Nanobody design against a Nocardiopsis cupin

A phenylalanine on a strand of the target, a quercetin dioxygenase-like cupin family protein from Nocardiopsis, was the landmark of this site. Small hydrophobic and polar residues shared the strands with it, and charged residues lay in the surrounding loops and helix. All structures and binding effects described here were computed, and none were measured.

Target sequence: MADFATTDARVEFDHGHTEAVHLGGQFLNRMTLEPGWRWSEHMGAEAGTDLCMRTHTCLGMEGTLAFRTADGEEQRVGPGQVAFIPPGHDAWVEGDEPAVIVEWSMDR

Starting nanobody (VHH), numbered sequentially along the chain: QVQLQESGGGLVQAGGSLRLSCAASGSGSVVLLMGWYRQAPGKQRELVAHSLRKGETDYADSVKGRFTISRDNAKNTVYLQMNSLKPEDTAVYYCNANFLLRDGGNEDYWGQGTQVTVSS

Structure prediction before any mutation:
Amino acid sequence: MADFATTDARVEFDHGHTEAVHLGGQFLNRMTLEPGWRWSEHMGAEAGTDLCMRTHTCLGMEGTLAFRTADGEEQRVGPGQVAFIPPGHDAWVEGDEPAVIVEWSMDR
Amino acid sequence: QVQLQESGGGLVQAGGSLRLSCAASGSGSVVLLMGWYRQAPGKQRELVAHSLRKGETDYADSVKGRFTISRDNAKNTVYLQMNSLKPEDTAVYYCNANFLLRDGGNEDYWGQGTQVTVSS
Repeated sequence: MADFATTDARVEFDHGHTEAVHLGGQFLNRMTLEPGWRWSEHMGAEAGTDLCMRTHTCLGMEGTLAFRTADGEEQRVGPGQVAFIPPGHDAWVEGDEPAVIVEWSMDR
Repeated sequence: QVQLQESGGGLVQAGGSLRLSCAASGSGSVVLLMGWYRQAPGKQRELVAHSLRKGETDYADSVKGRFTISRDNAKNTVYLQMNSLKPEDTAVYYCNANFLLRDGGNEDYWGQGTQVTVSS
């Protein structure tokens, strides 16, 4: 069992933070993103790209995360929704509440 | 930029001991998983041991009871104490680390390797 509330694996960034746990051969990350957060504004400079080139499989916990994929499609992830987000996307928090999402990936 | 530097390899007689260390350097990130892999000539790289930040460890069956992994999170350094060494432990040993990056993603990094040679 693991708990995001007790992990010491945490990174801070402008308009949010990520907490990480490892369980059953998987990394699970909980991202808390404040209103006004946008990947291209707040993350792109450090990543060195205009758009996020990572693949995400995620579950919405709170608030709404919007994203636009390379084909120009826009979608939203809210509480209880699960999404696959391919590389070449931008993303932003919609509304006045933080977006909280959990994403997972296999290690090794 | 992230770097992993291994040290502590060398030549040792069967039954002897070695201690490997690996220091991770880099800015703004958290090291989640650190561990050791090894590769003998003509074989695939295999897991030896890995350790999570909270002290959970996992070992290959072939090294259980002989090798001990430990970490110093303050120094981002992982150690492998290798006891009761056998000729079949001969390999290049690679440090591996997974980072939680400032963009919220996970990324694996590898060291350049350190040779361990166990003579009979």

In the starting model, the binder's Leu32, Leu33, Asn98 and Asn106 gathered around that phenylalanine, target Phe27. Binder Val30 and Leu100 covered target Val11, while binder Leu52 rested on target His22. Salt bridges tied binder Arg53 to target Asp8, binder Arg102 to target Glu46, and binder Asp103 and Glu107 to target Arg54. Each candidate was built on the current lead, initially this design, and was carried forward only if it ranked higher.

L100Y, in CDR3, was predicted to render the binder less sticky toward the target. Leucine had lain against target Val11, Thr18 and Ala20. Tyrosine traded Ala20 for target Asn29 and hydrogen-bonded to Thr18, while the backbone of binder Gly104 lost its bond to Asn29. The ring probably fitted this patch too poorly for a new hydrogen bond to compensate.

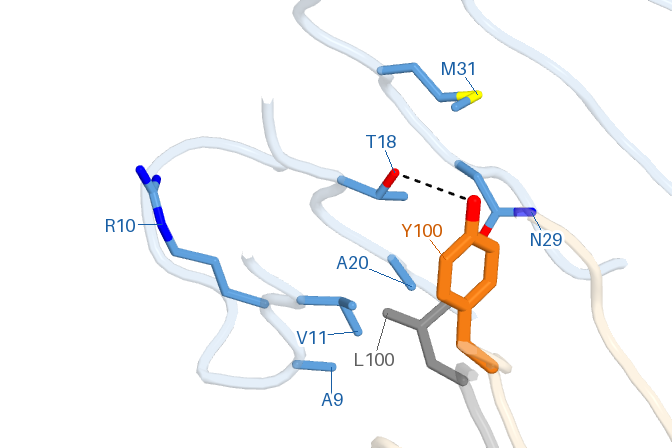
L100Y near target Val11, Thr18, Ala20 and Asn29, with the old side chain gray, the new one orange and target residues blue. These views use one predicted model apiece and draw its polar contacts as dashes; only those that persist from model to model count as bonds in the text.

Scoring of G105A placed its predicted binding level with the current lead. This CDR3 glycine had only grazed target Arg54, and alanine settled against it, while binder Arg53 lost its packing against target Asp8. The loop seemed to have room for a methyl group without benefiting from it.

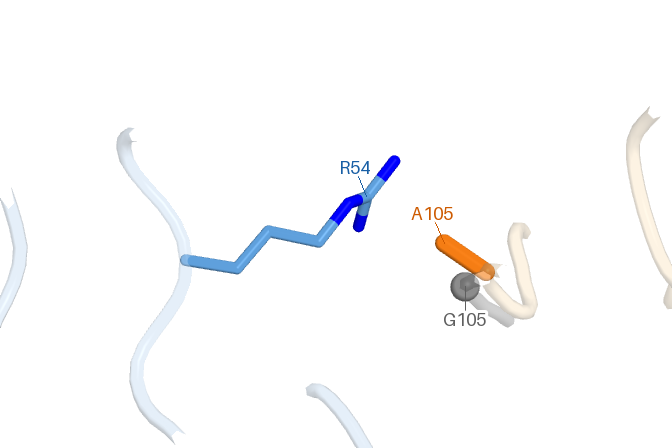
G105A beside target Arg54.

Introducing L100F lowered the binder's predicted affinity. Like tyrosine, phenylalanine kept target Val11 and Thr18 but exchanged Ala20 for Asn29. Since it has no hydroxyl, the aromatic ring itself was the likely difficulty in both candidates, and added contact between binder Leu33 and target His22 rescued neither.

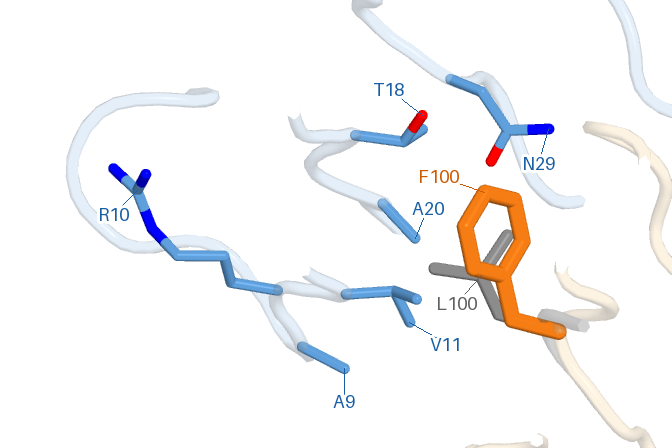
L100F among target Val11, Thr18, Ala20 and Asn29.

The computed effect of L100Q was a large drop in affinity. The binder could not be placed reliably on the target, so there were no new contacts to interpret. Glutamine is close to leucine in size but polar, which suggested that the patch around target Val11 and Ala20 favored a hydrophobic partner.

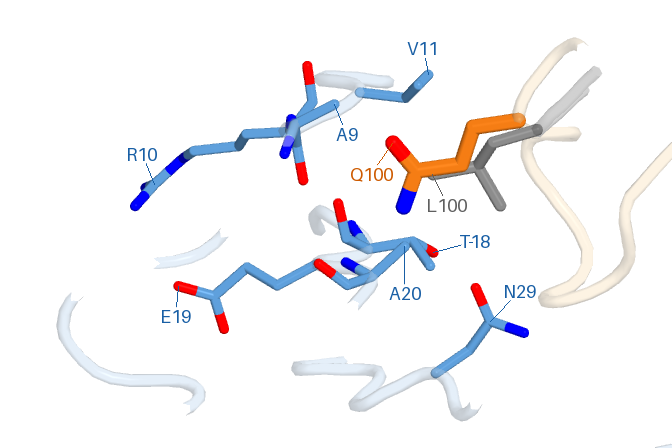
L100Q with target Val11, Thr18, Glu19 and Ala20.

L100K/R102Y made the binder far less sticky in the prediction, and no dependable binding geometry emerged. The pair removed both the leucine that covered target Val11 and the CDR3 arginine that paired with target Glu46. A charge on the hydrophobic patch was a plausible cause, but the two replacements could not be separated.

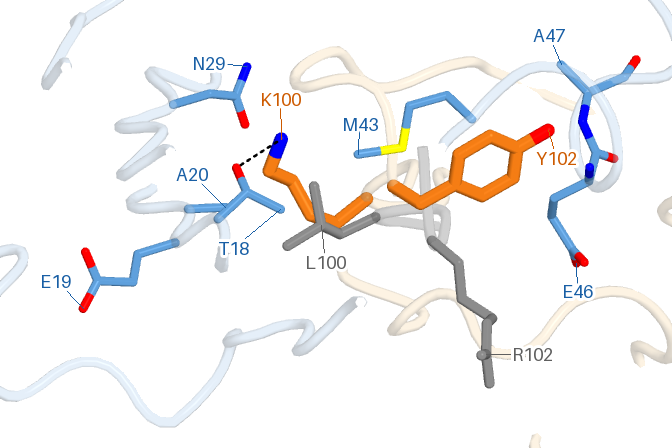
L100K/R102Y with target Thr18, Ala20, Met43 and Glu46.

D108E ranked about even with the current lead in modelled binding. Aspartate, late in the binder's CDR3, had scarcely reached target Arg108, whereas the longer glutamate formed a salt bridge with it. Such pairs can give little net return when water competes for both charges, which may have been the case here.

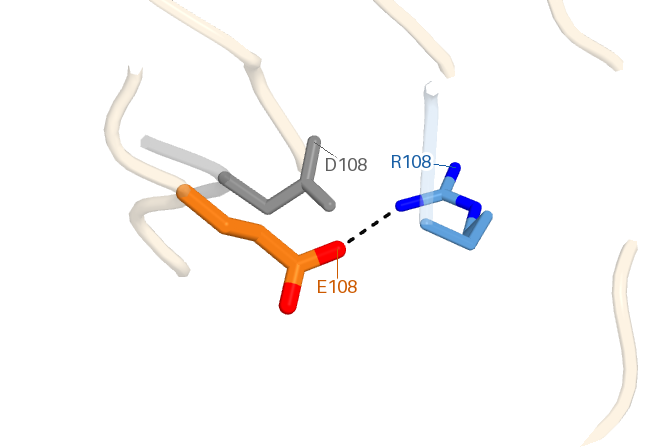
The binder's D108E beside target Arg108.

Putting L100R/D103Y into the binder sharply lowered its predicted affinity and left its position on the target uncertain. The current lead had used Leu100 to cover target Val11, Thr18 and Ala20, and Asp103 to pair with target Arg54. Either loss could have mattered, although the result matched the other candidates with a strongly polar residue at binder position 100.

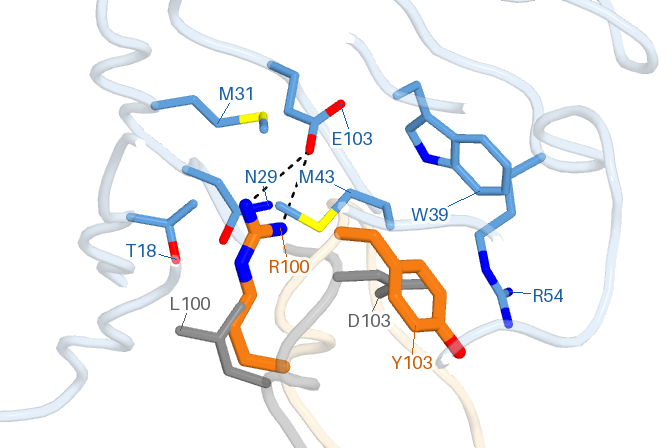
L100R/D103Y with target Thr18, Asn29, Trp39 and Arg54.

What A97L did to this binder was lower its computed affinity. Neither alanine nor leucine at this position, at the base of CDR3, kept in touch with the target. Elsewhere, binder Arg102 gained contact with target Val11, and binder Lys54 lost its hydrogen bond to the backbone of target Thr6. These contacts did not clearly explain the decline.

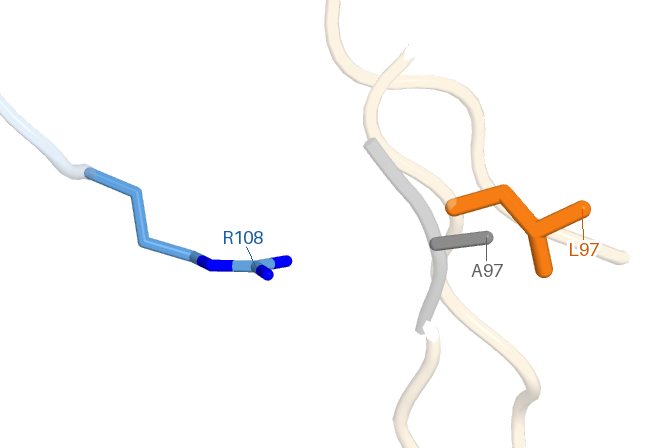
A97L with target Arg108.

L33M/D108E left the binder about as sticky as before in the model. Methionine in CDR1 lay against target Phe27 as leucine had, and the glutamate again bridged to target Arg108. Binder Asn106 came away from Phe27, and binder Lys54 from target Thr6. Since D108E alone had been neutral, methionine appeared to be tolerated too.

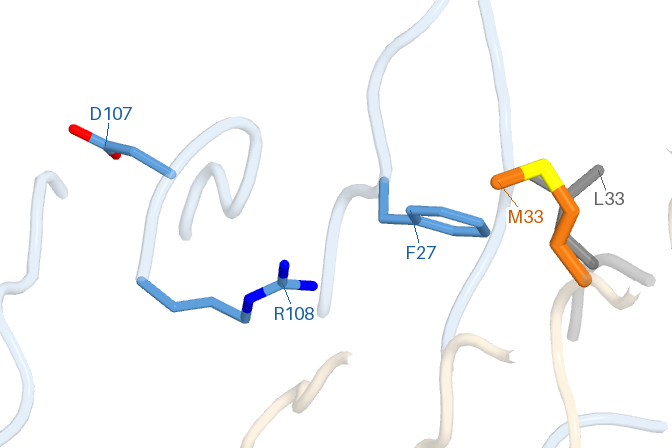
L33M near target Phe27, Asp107 and Arg108.

Scoring of L33I/R102Y put it below the current lead in predicted binding. Isoleucine retained target Phe27 and added target Asp107. Tyrosine leaned on target Val11 and Glu46 but could not reproduce arginine's salt bridge to the latter. That lost charge pair may have outweighed the extra packing, though a cost from isoleucine's branched shape could not be excluded.

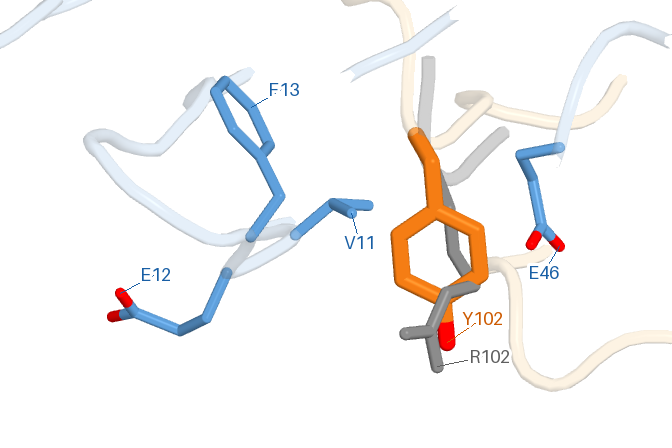
R102Y near target Val11, Phe13 and Glu46.

Introducing N106R kept the predicted affinity about the same. The CDR3 asparagine had hydrogen-bonded to target Asn29 and, through its backbone, to target Arg54. Arginine stayed on target Phe27 but bonded instead to the target's Ser105 and Met106 backbone, and formed a salt bridge with its Asp107. Packing shifted elsewhere too, with binder Leu32 leaving target Ala20, so gains and losses apparently cancelled.

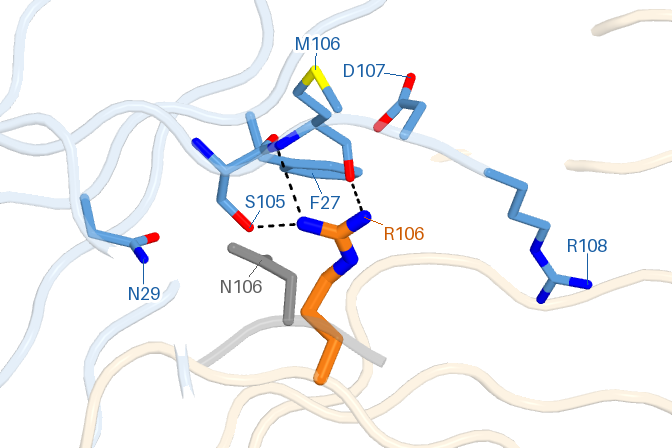
N106R among target Phe27, Asn29, Ser105, Met106 and Asp107.

The effect of L52V was to raise the computed affinity, and this candidate became the current lead. Valine in CDR2 rested on target His22 just as leucine had, and binder Lys54 lost its hydrogen bond to the backbone of target Thr6. The contacts did not account for the gain, though a shorter side chain may have fitted more easily beside the histidine.

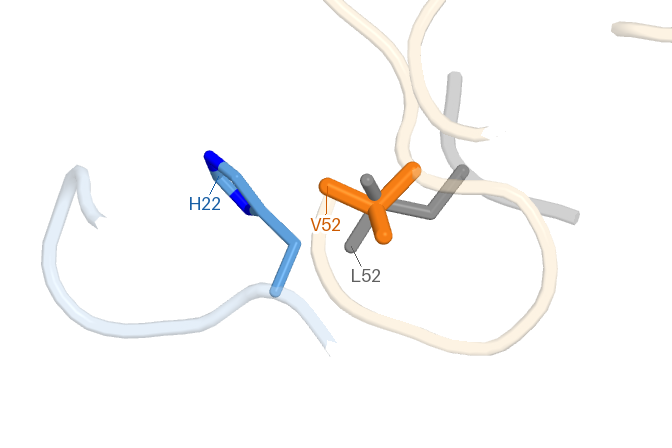
L52V beside target His22.

N98W was predicted to render the binder stickier, and it joined L52V in the current lead. Asparagine, early in CDR3, had contacted only target Phe27. Tryptophan spanned Phe27 and target Asp107 and hydrogen-bonded to the aspartate's backbone, while binder Leu33 also reached that residue. The indole's broad face and NH donor probably suited this junction of aromatic ring and loop, outweighing packing lost at target Asp8 and Ala47.

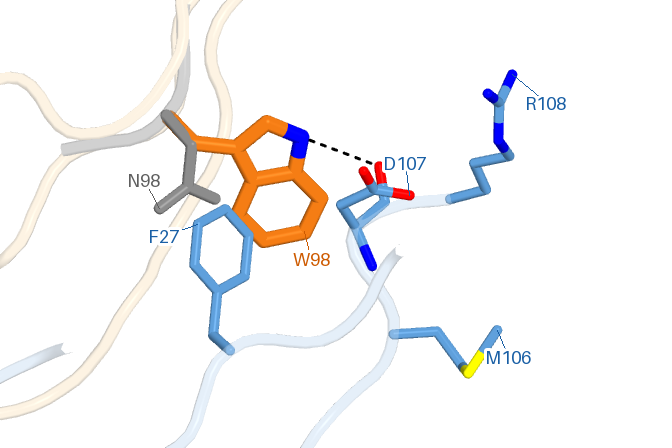
N98W near target Phe27, Met106, Asp107 and Arg108.

Scoring of V52D/D58E placed its predicted binding far above the current lead, and both CDR2 replacements were carried forward. Aspartate kept valine's contact with target His22 and added a hydrogen bond to it. At binder position 58, where aspartate had only brushed target Arg108, glutamate made a salt bridge. Each carboxylate seemed to have a suitable reach for its partner, but neither was tried alone, so the credit belonged to the pair.

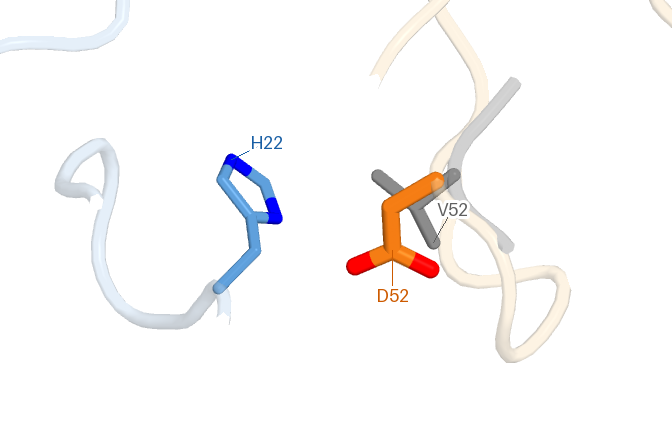
V52D beside target His22.

Introducing L100A lowered the expected affinity. In the current lead, the leucine lay across target Arg10, Val11 and Thr18, whereas alanine made only glancing contact with target Val11 and Ala20. Binder Arg102 also lost its salt bridge to target Glu46, and binder Gly104 its backbone bond to target Thr18. Alanine was probably too small to fill the space and support the neighboring loop.

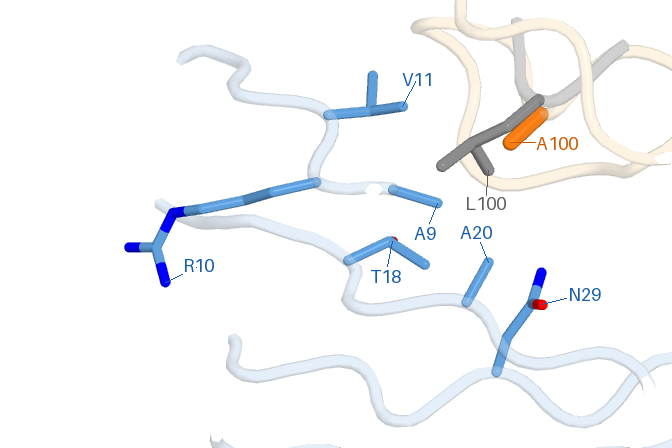
L100A among target Arg10, Val11, Thr18 and Ala20.

The modelled consequence of L100W/D103S was a steep fall in affinity. Tryptophan spread over target Val11, Thr18, Ala20 and Asn29 and hydrogen-bonded to Thr18, but binder Gly104 and Asn106 lost their respective bonds to Thr18 and Asn29. Serine touched target Glu46 and Ala47 in place of aspartate's salt bridge to target Arg54. Crowding by the ring and the missing charge may both have contributed.

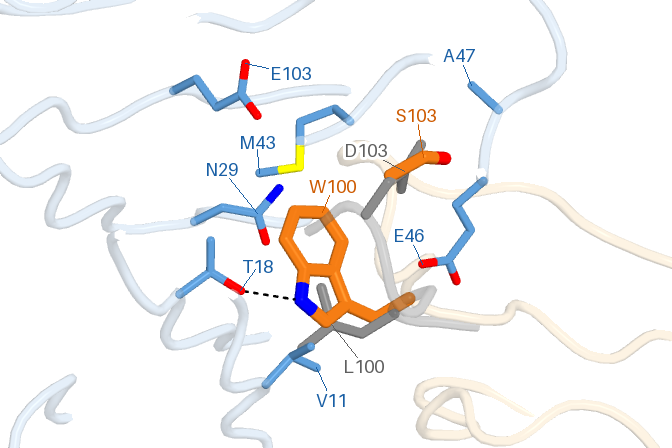
L100W/D103S with target Val11, Thr18, Asn29, Glu46 and Ala47.

L33F was computed to make the binder much less sticky. Leucine had sat against target Phe27 and Asp107, but phenylalanine lay against target His22 instead. Binder Asp52 lost both its packing and its hydrogen bond with that histidine, and binder Glu58 lost its salt bridge to target Arg108. A single bulky replacement in CDR1 thus appeared to dislodge the polar contacts of CDR2.

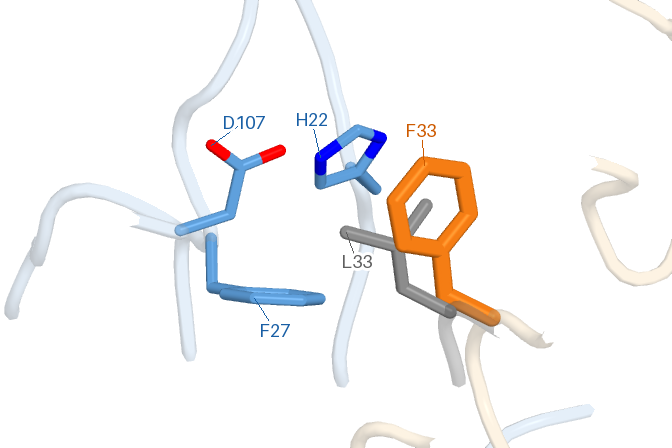
L33F near target His22, Phe27 and Asp107.

G105Q came out level with the current lead in predicted binding. Glutamine lay against target Arg54, which glycine had hardly met, and the backbone of binder Asn106 gained a hydrogen bond to the same arginine. As with alanine earlier, a side chain here added contact without an evident advantage.

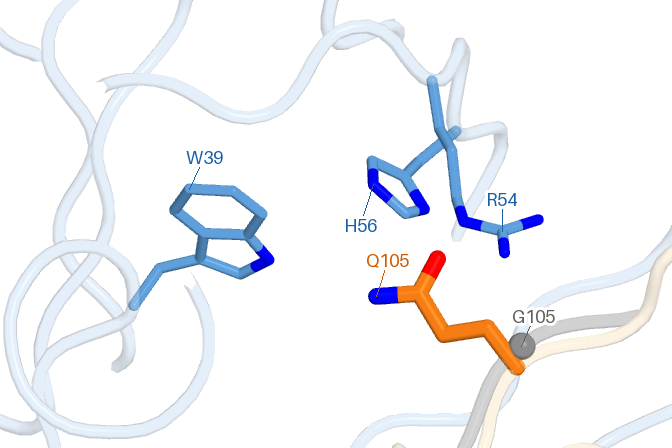
G105Q near target Trp39, Arg54 and His56.

Bringing L101S/G104H into CDR3 lowered the predicted affinity. Serine, like the leucine before it, only skimmed target Val11. Histidine gave up glycine's backbone hydrogen bond to target Thr18 for faint contacts around target Met31, Trp39 and His56, and binder Asp103 lost its salt bridge to target Arg54. The loop may have needed glycine's flexibility, although the serine could also have contributed.

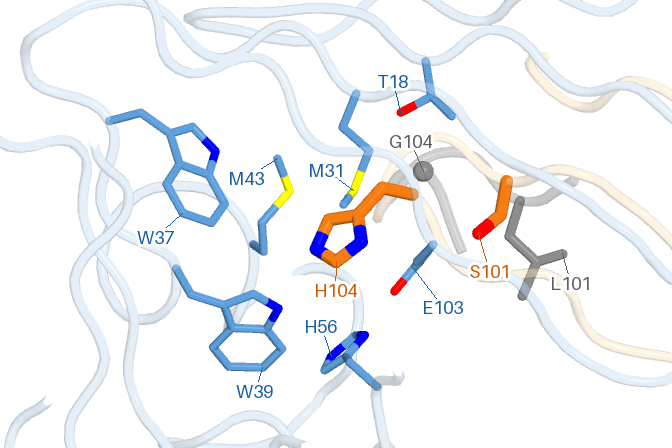
L101S/G104H with target Thr18, Met31, Trp39 and His56.

The best design overall was the candidate that added V52D/D58E, making it L52D/D58E/N98W relative to the start. Its predicted binding ranked far above that of the starting nanobody, and its interface was modelled with confidence.

Final sequence: QVQLQESGGGLVQAGGSLRLSCAASGSGSVVLLMGWYRQAPGKQRELVAHSDRKGETEYADSVKGRFTISRDNAKNTVYLQMNSLKPEDTAVYYCNAWFLLRDGGNEDYWGQGTQVTVSS

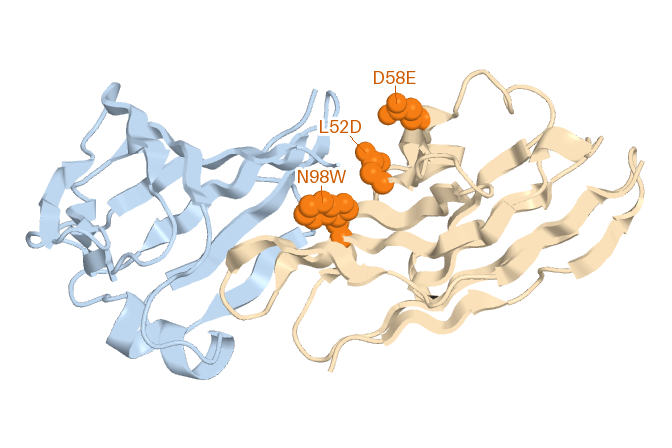
The final complex, with the target pale blue, the binder pale orange and the side chains of L52D/D58E/N98W as orange spheres.

The predictions favored a closely fitted hydrophobic center with polar partners around it. Target Phe27 was best covered by the binder's Leu32, Leu33 and Trp98, with the tryptophan also bonding to the backbone of target Asp107. At binder position 100, over target Val11 and Thr18, the medium-sized aliphatic leucine outranked every alternative tried. In CDR2, the favored combination was a short acid at position 52 for target His22 and a longer one at 58 for target Arg108. The best design also retained binder Arg53 against target Asp8, binder Arg102 against target Glu46, and binder Asp103 and Glu107 against target Arg54, along with hydrogen bonds from binder Gly104 and Asn106 to target Thr18 and Asn29.

On the binder, the predictions argued against aromatic, polar or very small residues at position 100, phenylalanine at 33 and leucine at 97. Charges at 100 and replacements of Arg102, Asp103 or Gly104 also fared poorly, though these were seen only in pairs. New contacts from binder positions 105, 106 and 108 made little difference, so an added contact was a weaker guide to predicted affinity than whether a side chain fitted its place and left its neighbors' interactions intact.